The target was HPGDS, hematopoietic prostaglandin D synthase, from the mussel Mytilus.

Target sequence: MSESYKLVYFAGKGRGEISRLLFAAAGVKYEDKRINFEDWPKVKPTTPLGSLPYLEVGKEVLGQSLAIARFLAKKFDLFGKTDLEFGKINAIMDTLVDYRSELYKVMFEKDEAKKAEGMKKMDEETLPNLLKNLQKMLEANKCKDCGFSVGKSTTVADLYLYDVLEGAVTMKADALDKYPDVKACYKKVTSLPKIAQWLKDRPKSEF

The starting design was a helical minibinder of 69 residues: SKSFYYSFVKTLLERVISLAKSEGNEEVVDFGERLLKELKNNTTDENVSKAFSELQKYIPDEDDFIQMF

Predicted structure:
């Protein structure tokens, strides 16, 4: 019998979307349980870690969004073909995590002057440095004519790259133009048939 | 004309309103809906920052909201 999957997260993309992208890419059926934020006080005490997302795998429960994503990536063979590819995928993942953490640290900054300076730094340094470093890593991975970040097929690194950069690309359509391998990876993800279908079918949200 | 920061603050405010509705806090609901209307009518960074400052007093534990992002 195949395992049953239920992903529990808020209504929105946020920290749940990487797992939804993994399910879509693999063509694996799951329950996409979306909690409205107004219900969060009632749901919070039922969660394994006092937070969302969590994943039910049969009778087991797994929290932490990136632990879930890496678990699914391994289960669905979206985590590379060799130990070195596994390492390279994690390097890209951790680089993207660092950027995302900095982005929302700036967004939640309470001091108005510090926020303005942080936002300027995000635009002028932090995002350009992320893109430059991703471009270096993708070039070094030596995937000719692939469009994938590591190896010759889709991995969680490709999906997370898309997820993290979607906001920047939505704000500025040419955001990736100076970074051809990053742009190619981003476009490759959107062109994957199962991903394209999910992007069409998913509930619309800005976050 | 919408910025990423505008979208972020709007989303936070919508979640504050939603939680206040579930708690029956009509004062916060009324305040939040008024602020949301003002935010949608003026999406400049200055006004967005002002809205963020005003909604801060209704986010006692940011961890509940941070996990949405």
């Amino acid at each position: 019998m195949s395992e049953s999957y239920k992903l529990v997260y808020f209504a929105g993309k946020g920290r749940g979307e990487i797992s939804r992208l993994l399910f879509a890419a693999a063509g694996v059926k799951y329950e996409d349980k979306r909690i409205n934020f107004e219900d969060w006080p009632k749901v919070k005490p039922t969660t394994p870690l006092g937070s969302l997302p969590y994943l039910e795998v049969g009778k087991e429960v797994l929290g932490q969004s990136l632990a879930i994503a890496r678990f699914l990536a391994k289960k669905f063979d979206l985590f590379g073909k060799t130990d070195l590819e596994f390492g390279k995928i994690n390097a890209i993942m951790d680089t993207l995590v660092d950027y995302r953490s900095e982005l929302y640290k700036v967004m939640f900054e309470k001091d108005e002057a510090k926020k303005a300076e942080g936002m300027k730094k995000m635009d002028e340094e932090t995002l350009p440095n992320l893109l430059k470093n991703l471009q270096k890593m993708l070039e070094a991975n030596k995937c000719k004519d692939c469009g994938f970040s590591v190896g010759k097929s889709t991995t969680v690194a490709d999906l997370y790259l898309y997820d993290v950069l979607e906001g920047a690309v939505t704000m500025k359509a040419d955001a990736l133009d100076k970074y051809p391998d990053v742009k190619a990876c981003y476009k490759k993800v959107t062109s994957l048939p199962k991903i394209a279908q999910w992007l069409k079918d998913r509930p619309k949200s800005e976050f | 004309s919408k910025s990423f920061y505008y979208s972020f603050v709007k989303t936070l405010l919508e979640r504050v309103i939603s939680l206040a509705k579930s708690e029956g806090n009509e004062e916060v609901v009324d305040f939040g809906e008024r602020l949301l209307k003002e935010l949608k009518n003026n999406t400049t960074d200055e006004n967005v920052s002002k809205a963020f400052s005003e909604l801060q007093k209704y986010i006692p534990d940011e961890d509940d909201f941070i996990q949405m992002f």

The site included a largely hydrophobic helical stretch of the target bearing Leu103, Tyr104, Met107 and Phe108, with Lys115, Met119 and the terminal Phe207 nearby. It extended to a second patch around the target's Phe37, Trp40 and Pro41. All structures and binding outcomes described here were computed, and none was measured. Each variant was compared with the baseline, the best design up to that point.

The F52K variant's predicted grip on the target was about as tight as before. In binder helix 3, Phe52 had rested against the target's Phe108 and Lys115, whereas lysine only grazed Met107, Phe108 and Glu109. The target's Lys115 also exchanged its hydrogen bond to binder Tyr5 for one to Ser49. An aromatic ring therefore seemed dispensable at position 52, but the mutation offered no gain and was not kept.

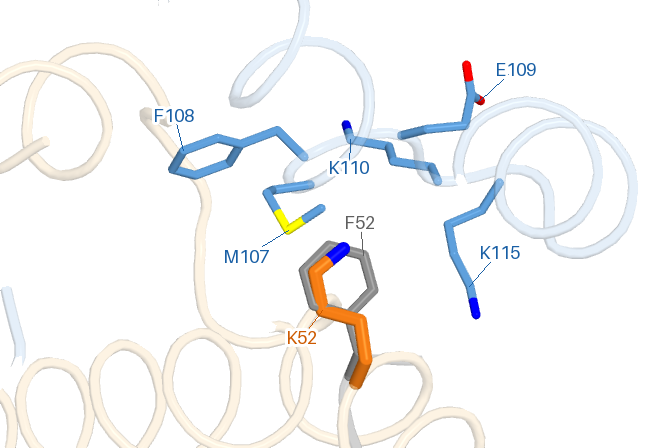
F52K is shown with the old side chain in gray, the new one in orange, and target residues including Met107, Phe108 and Lys115 in blue. These views use one predicted model apiece and draw its polar contacts as dashes; the text goes by what most predictions agree on, which may be fewer bonds.

Against the baseline, F8V with T11M was predicted to lose heavily on binding. Both positions lay in binder helix 1, where Phe8 had contacted the target's Tyr104, Met107, Phe108 and Phe207, and Thr11 had also touched Phe207. The variant could not be placed reliably on the target, so its contacts were unknown. Valine may have been too small to fill that aromatic cluster, although the two mutations could not be judged separately. Both were discarded.

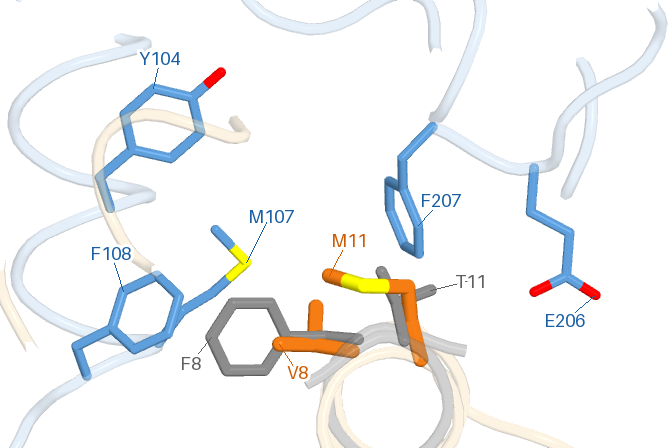
F8V and T11M are shown with the target's Tyr104, Met107, Phe108, Glu206 and Phe207.

F8H yielded a binder expected to grip the target less firmly than the baseline. Histidine still lay against the target's Tyr104, Met107 and Phe207 and added a hydrogen bond to Tyr104, but it lost Phe108. One turn away, binder Phe4 lost its contacts with Tyr104, Met107 and Phe207. The new bond apparently did not make up for poorer packing around a smaller, more polar ring, and Phe8 stayed.

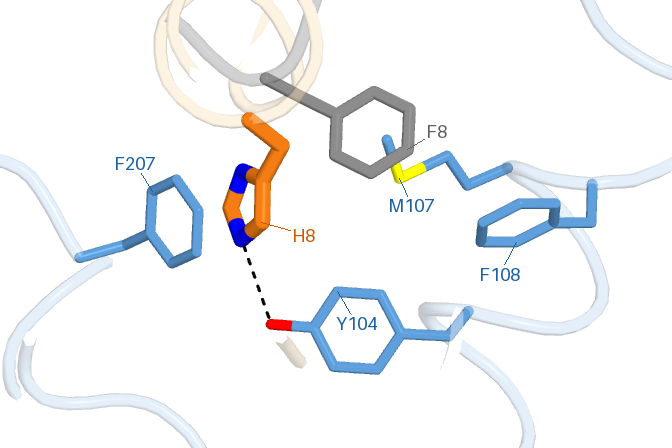
F8H is shown among the target's Tyr104, Met107, Phe108 and Phe207.

In the prediction, the F52V variant performed far worse than the baseline. Valine gave up the packing on the target's Phe108 and only brushed Lys115. Elsewhere, the salt bridge from binder Lys10 to target Glu206 disappeared, although binder Arg15 gained a hydrogen bond to the backbone of target Phe207. Since lysine had been tolerated, the likely problem was valine's short, beta-branched shape, which offers little reach and suits helices poorly. The mutation was dropped.

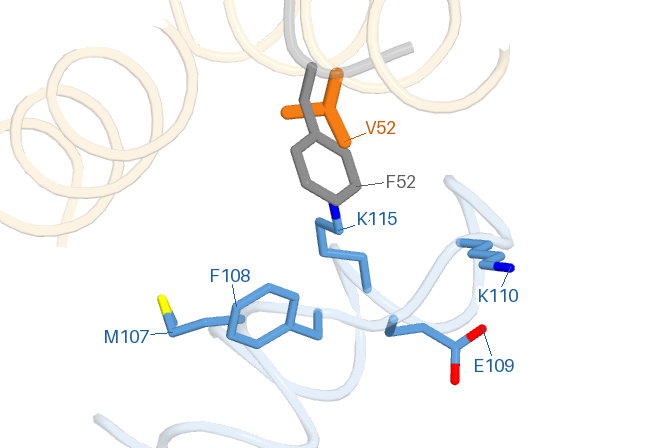
F52V is shown near the target's Met107, Phe108 and Lys115.

On this prediction, Q56M with Q67K would leave binding about the same. In binder helix 3, Gln56 had leaned on the target's Lys110, which methionine scarcely reached. In helix 4, Gln67 had packed against the target's Phe10, Trp40 and Ser51 and formed hydrogen bonds with Tyr9 and Leu52. Lysine instead lay against the target's Arg15 and made a backbone hydrogen bond to it, while binder Glu62 gained a salt bridge to target Lys110. Gains and losses may have offset each other, and neither mutation was retained.

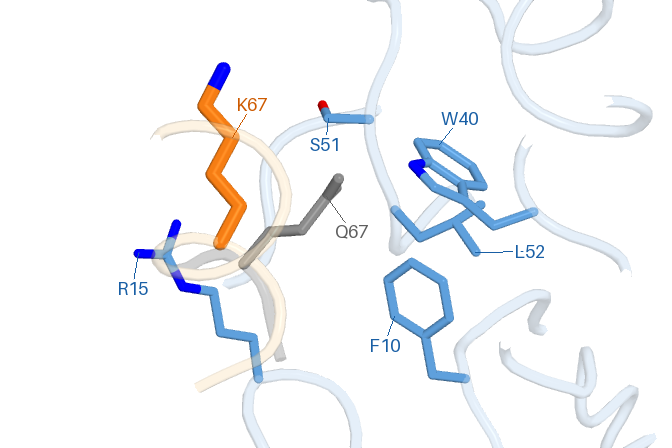
Q67K is shown with the target's Phe10, Arg15, Trp40, Ser51 and Leu52.

With S22G, the modelled binder appeared to hold the target more tightly. Ser22 in binder helix 1 had touched the target's Glu38, while glycine made only glancing contact with Glu38 and Pro41. Its neighbours gained contacts, however: binder Ser18, Lys21 and Glu23 now met the target's Phe37, Glu38 and Pro41, respectively. Removing the side chain may have let this part of the helix settle closer, outweighing the contacts lost by binder Phe4 and Phe65. This variant became the baseline.

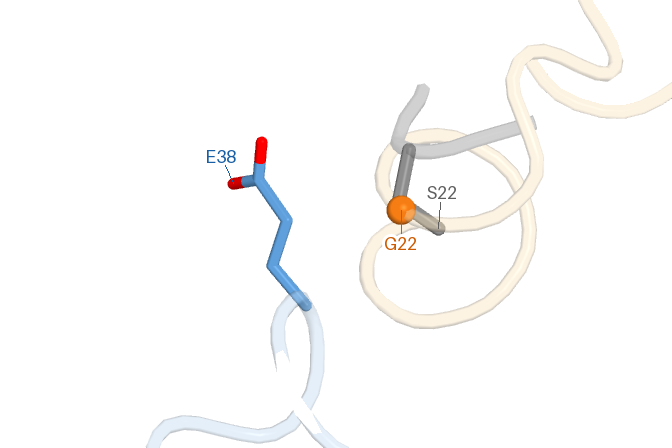
S22G is shown beside the target's Glu38.

The K10A variant's computed grip was neither appreciably tighter nor looser than before. Lys10 in binder helix 1 had formed a salt bridge with the target's Glu206, and alanine made no lasting contact. The bridge probably contributed little, as is common when water competes for both charges. The baseline kept Lys10.

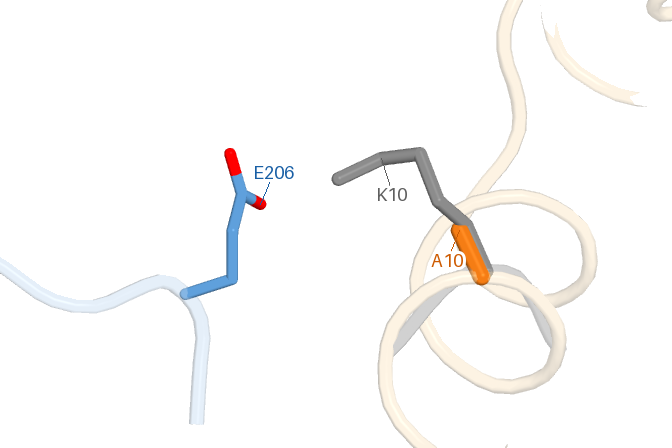
K10A is shown beside the target's Glu206.

Against the baseline, I66S was a likely tie in predicted binding. Ile66 in binder helix 4 had packed against the target's Phe108. Serine preserved that contact, and its backbone formed a hydrogen bond with the target's Arg15. A bulky hydrophobic side chain thus seemed unnecessary here, but the mutation was not carried forward.

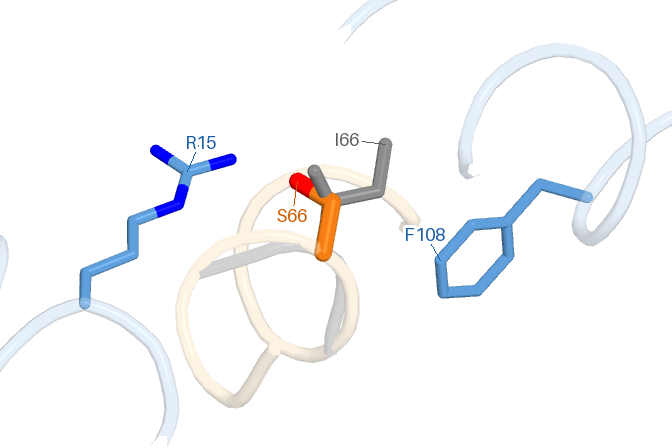
I66S is shown with the target's Arg15 and Phe108.

F8M gave a binder predicted to grip far less firmly than the baseline. Binder Phe8 had contacted the target's Tyr104, Met107 and Phe108 in this baseline. Methionine kept Met107 but traded the two aromatic partners for Leu103 and Phe207. Binder Tyr5 also lost its hydrogen bond to target Lys115, and binder Phe52 lost Phe108. Together with the histidine result, this suggested that position 8 needed both a flat ring and a nonpolar surface. Phe8 was retained.

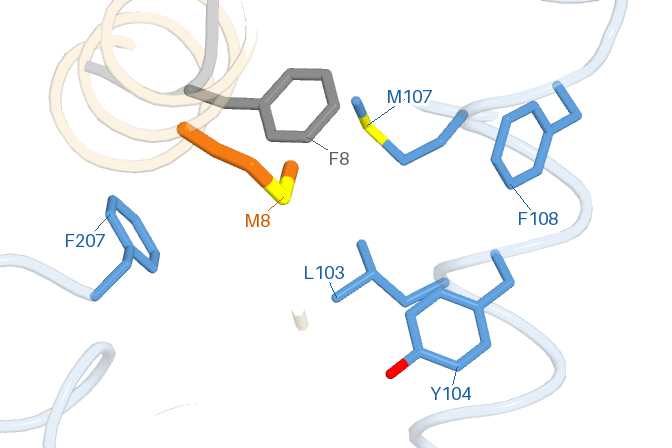
F8M is shown among the target's Leu103, Tyr104, Met107, Phe108 and Phe207.

The variant combining L19K and D64M performed far worse than the baseline in the computation. Leu19 in binder helix 1 had rested on the target's Pro41, while Asp64 in helix 4 had made a hydrogen bond to target Trp40 and a salt bridge to Lys44. No dependable arrangement of the new complex emerged. Adding charge at a nonpolar contact, removing a charged partner, or both could have been responsible. Neither mutation was kept.

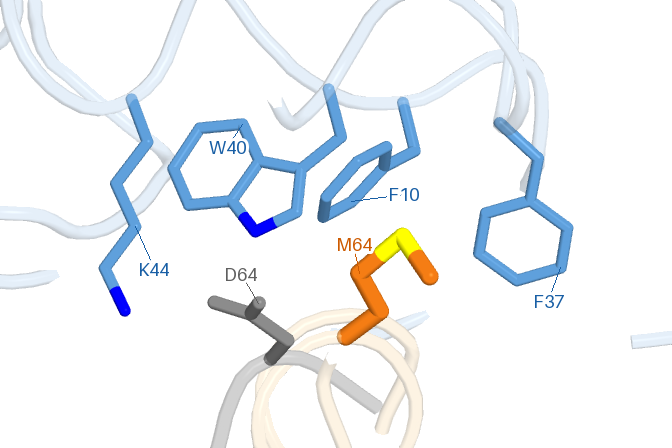
D64M is shown with the target's Phe10, Phe37, Trp40 and Lys44.

F69M was predicted to make binding weaker. Phe69, the binder's terminal residue, had nestled among the target's Tyr104, Phe108 and Phe207, with a backbone hydrogen bond to Arg100. Methionine kept Tyr104 and Phe207 but lost Phe108, and the backbone bond shifted to Tyr104. A flexible chain probably filled this aromatic space less well than a ring, and the baseline stood.

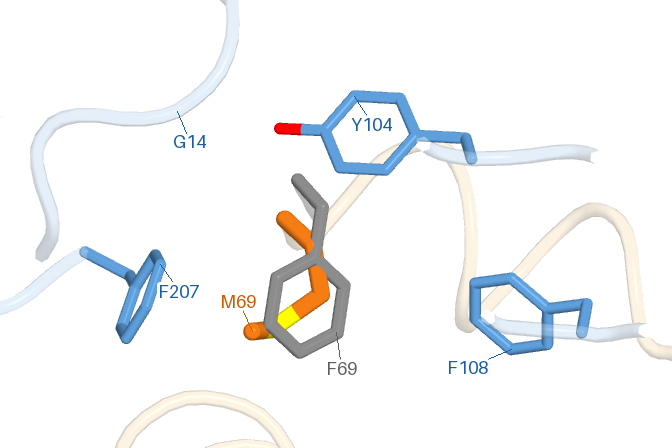
F69M is shown with the target's Gly14, Tyr104, Phe108 and Phe207.

With L19D and F65Y, the binder appeared in the model to bind less tightly. Aspartate in helix 1 still touched the target's Pro41, as leucine had, and tyrosine in helix 4 preserved phenylalanine's contact with target Phe108. The contacts therefore did not explain the loss. A charge beside the nonpolar proline may have been costly, but the added hydroxyl at position 65 could also have mattered. Both mutations were set aside.

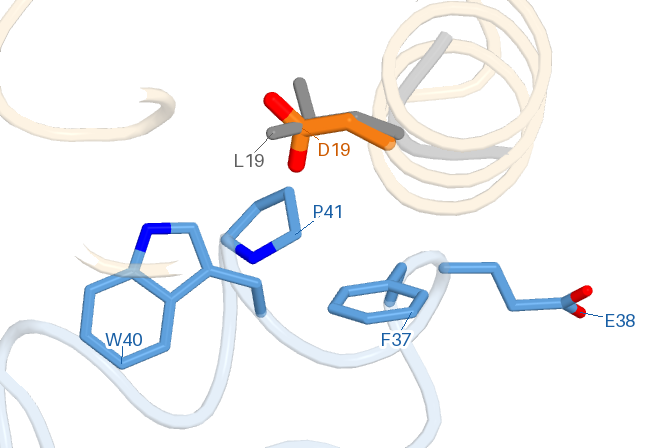
L19D is shown near the target's Phe37, Glu38, Trp40 and Pro41.

The variant carrying Y5P and R15Q had a looser predicted grip than the baseline. In binder helix 1, Tyr5 had packed against the target's Met107, Lys115 and Met119 and hydrogen-bonded to Lys115, whereas proline made no stable contact. Glutamine kept binder Arg15's contact with target Phe37 but lost its hydrogen bond to the Phe207 backbone. Binder Phe4 also left the target's Leu103, Met171 and Phe207 for Met119. Proline, which lacks a backbone amide hydrogen, may have disturbed the helix, although its effect was not isolated. The pair was rejected.

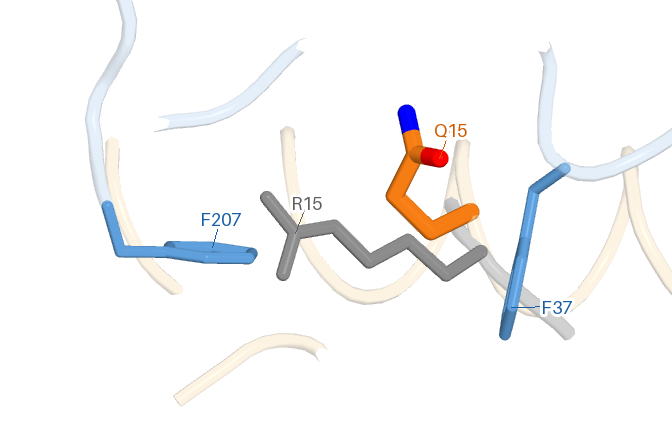
R15Q is shown with the target's Phe37 and Phe207.

On this prediction, F69E would make binding much weaker. At the binder's terminus, glutamate retained only the contact with target Phe108, losing Tyr104, Phe207 and the backbone bond to Arg100. Binder Phe8 also lost Tyr104, and binder Asp64 lost its hydrogen bond to target Trp40. A carboxylate is costly to remove from water, which could explain why it fared worse than methionine in these aromatic surroundings. Phe69 remained.

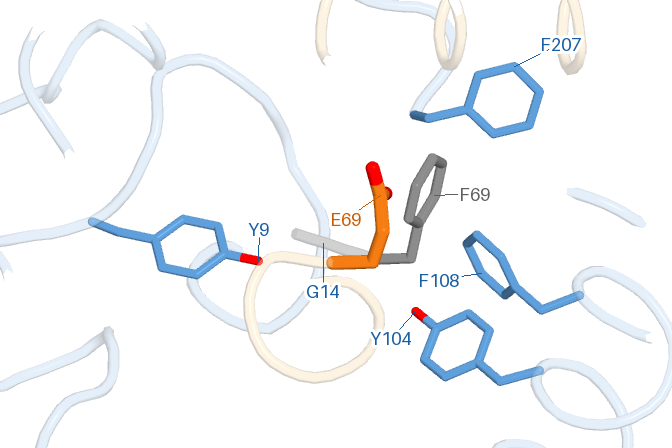
F69E is shown with the target's Tyr9, Gly14, Tyr104, Phe108 and Phe207.

Against the baseline, S1M with S18A was a likely win in predicted binding. Ser1, in the binder's opening loop, had only skimmed the target's Met119 and Asp123. Methionine packed against Leu103, Met119, Met122 and Asp123 and made a backbone hydrogen bond to Asp123. In helix 1, Ala18 kept serine's contact with target Phe37. Binder Leu19 now reached Phe37 too, and binder Ile66 gained a backbone bond to target Arg15. Methionine plausibly covered more hydrophobic surface while alanine favored the helix, but neither could be credited alone. Both were kept.

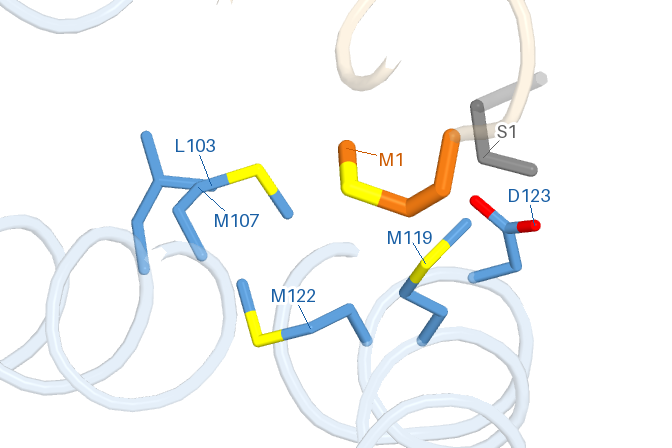
S1M is shown with the target's Leu103, Met107, Met119, Met122 and Asp123.

The best design overall carried S1M, S18A and S22G. It was predicted to bind better than the starting design, with a confidently modelled interface.

Final sequence: MKSFYYSFVKTLLERVIALAKGEGNEEVVDFGERLLKELKNNTTDENVSKAFSELQKYIPDEDDFIQMF

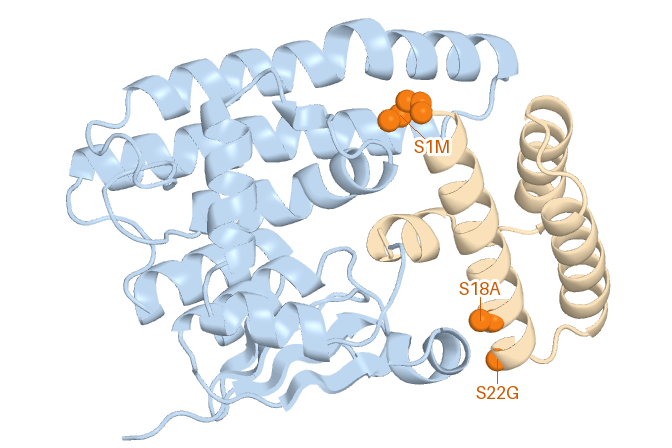
The whole final complex is shown with the target in pale blue, the binder in pale orange, and S1M, S18A and S22G as orange spheres.

The predictions favored a binder with phenylalanine at positions 8 and 69, set against the target's Tyr104, Phe108 and Phe207. Every replacement tried at either position did worse, including hydrophobic methionine. Binder Phe4 and Tyr5 extended that packing, although Phe4 was never mutated and Tyr5 was changed only in a pair. Near the target's Phe37 and Pro41, the predictions favored glycine at binder position 22. They also favored Ala18 there in combination with Met1, which reached the target's Met119 and Met122.

Binder position 52 accepted phenylalanine or lysine but not the short, branched valine, while Lys10 and Ile66 tolerated smaller residues. The paired mutations argued more tentatively for keeping binder Tyr5, Arg15, Leu19, Asp64 and Phe65, and for avoiding proline at position 5 or charge at position 19. The most consistent predicted penalty came from putting a flexible, polar or charged side chain in place of a ring within the target's aromatic cluster.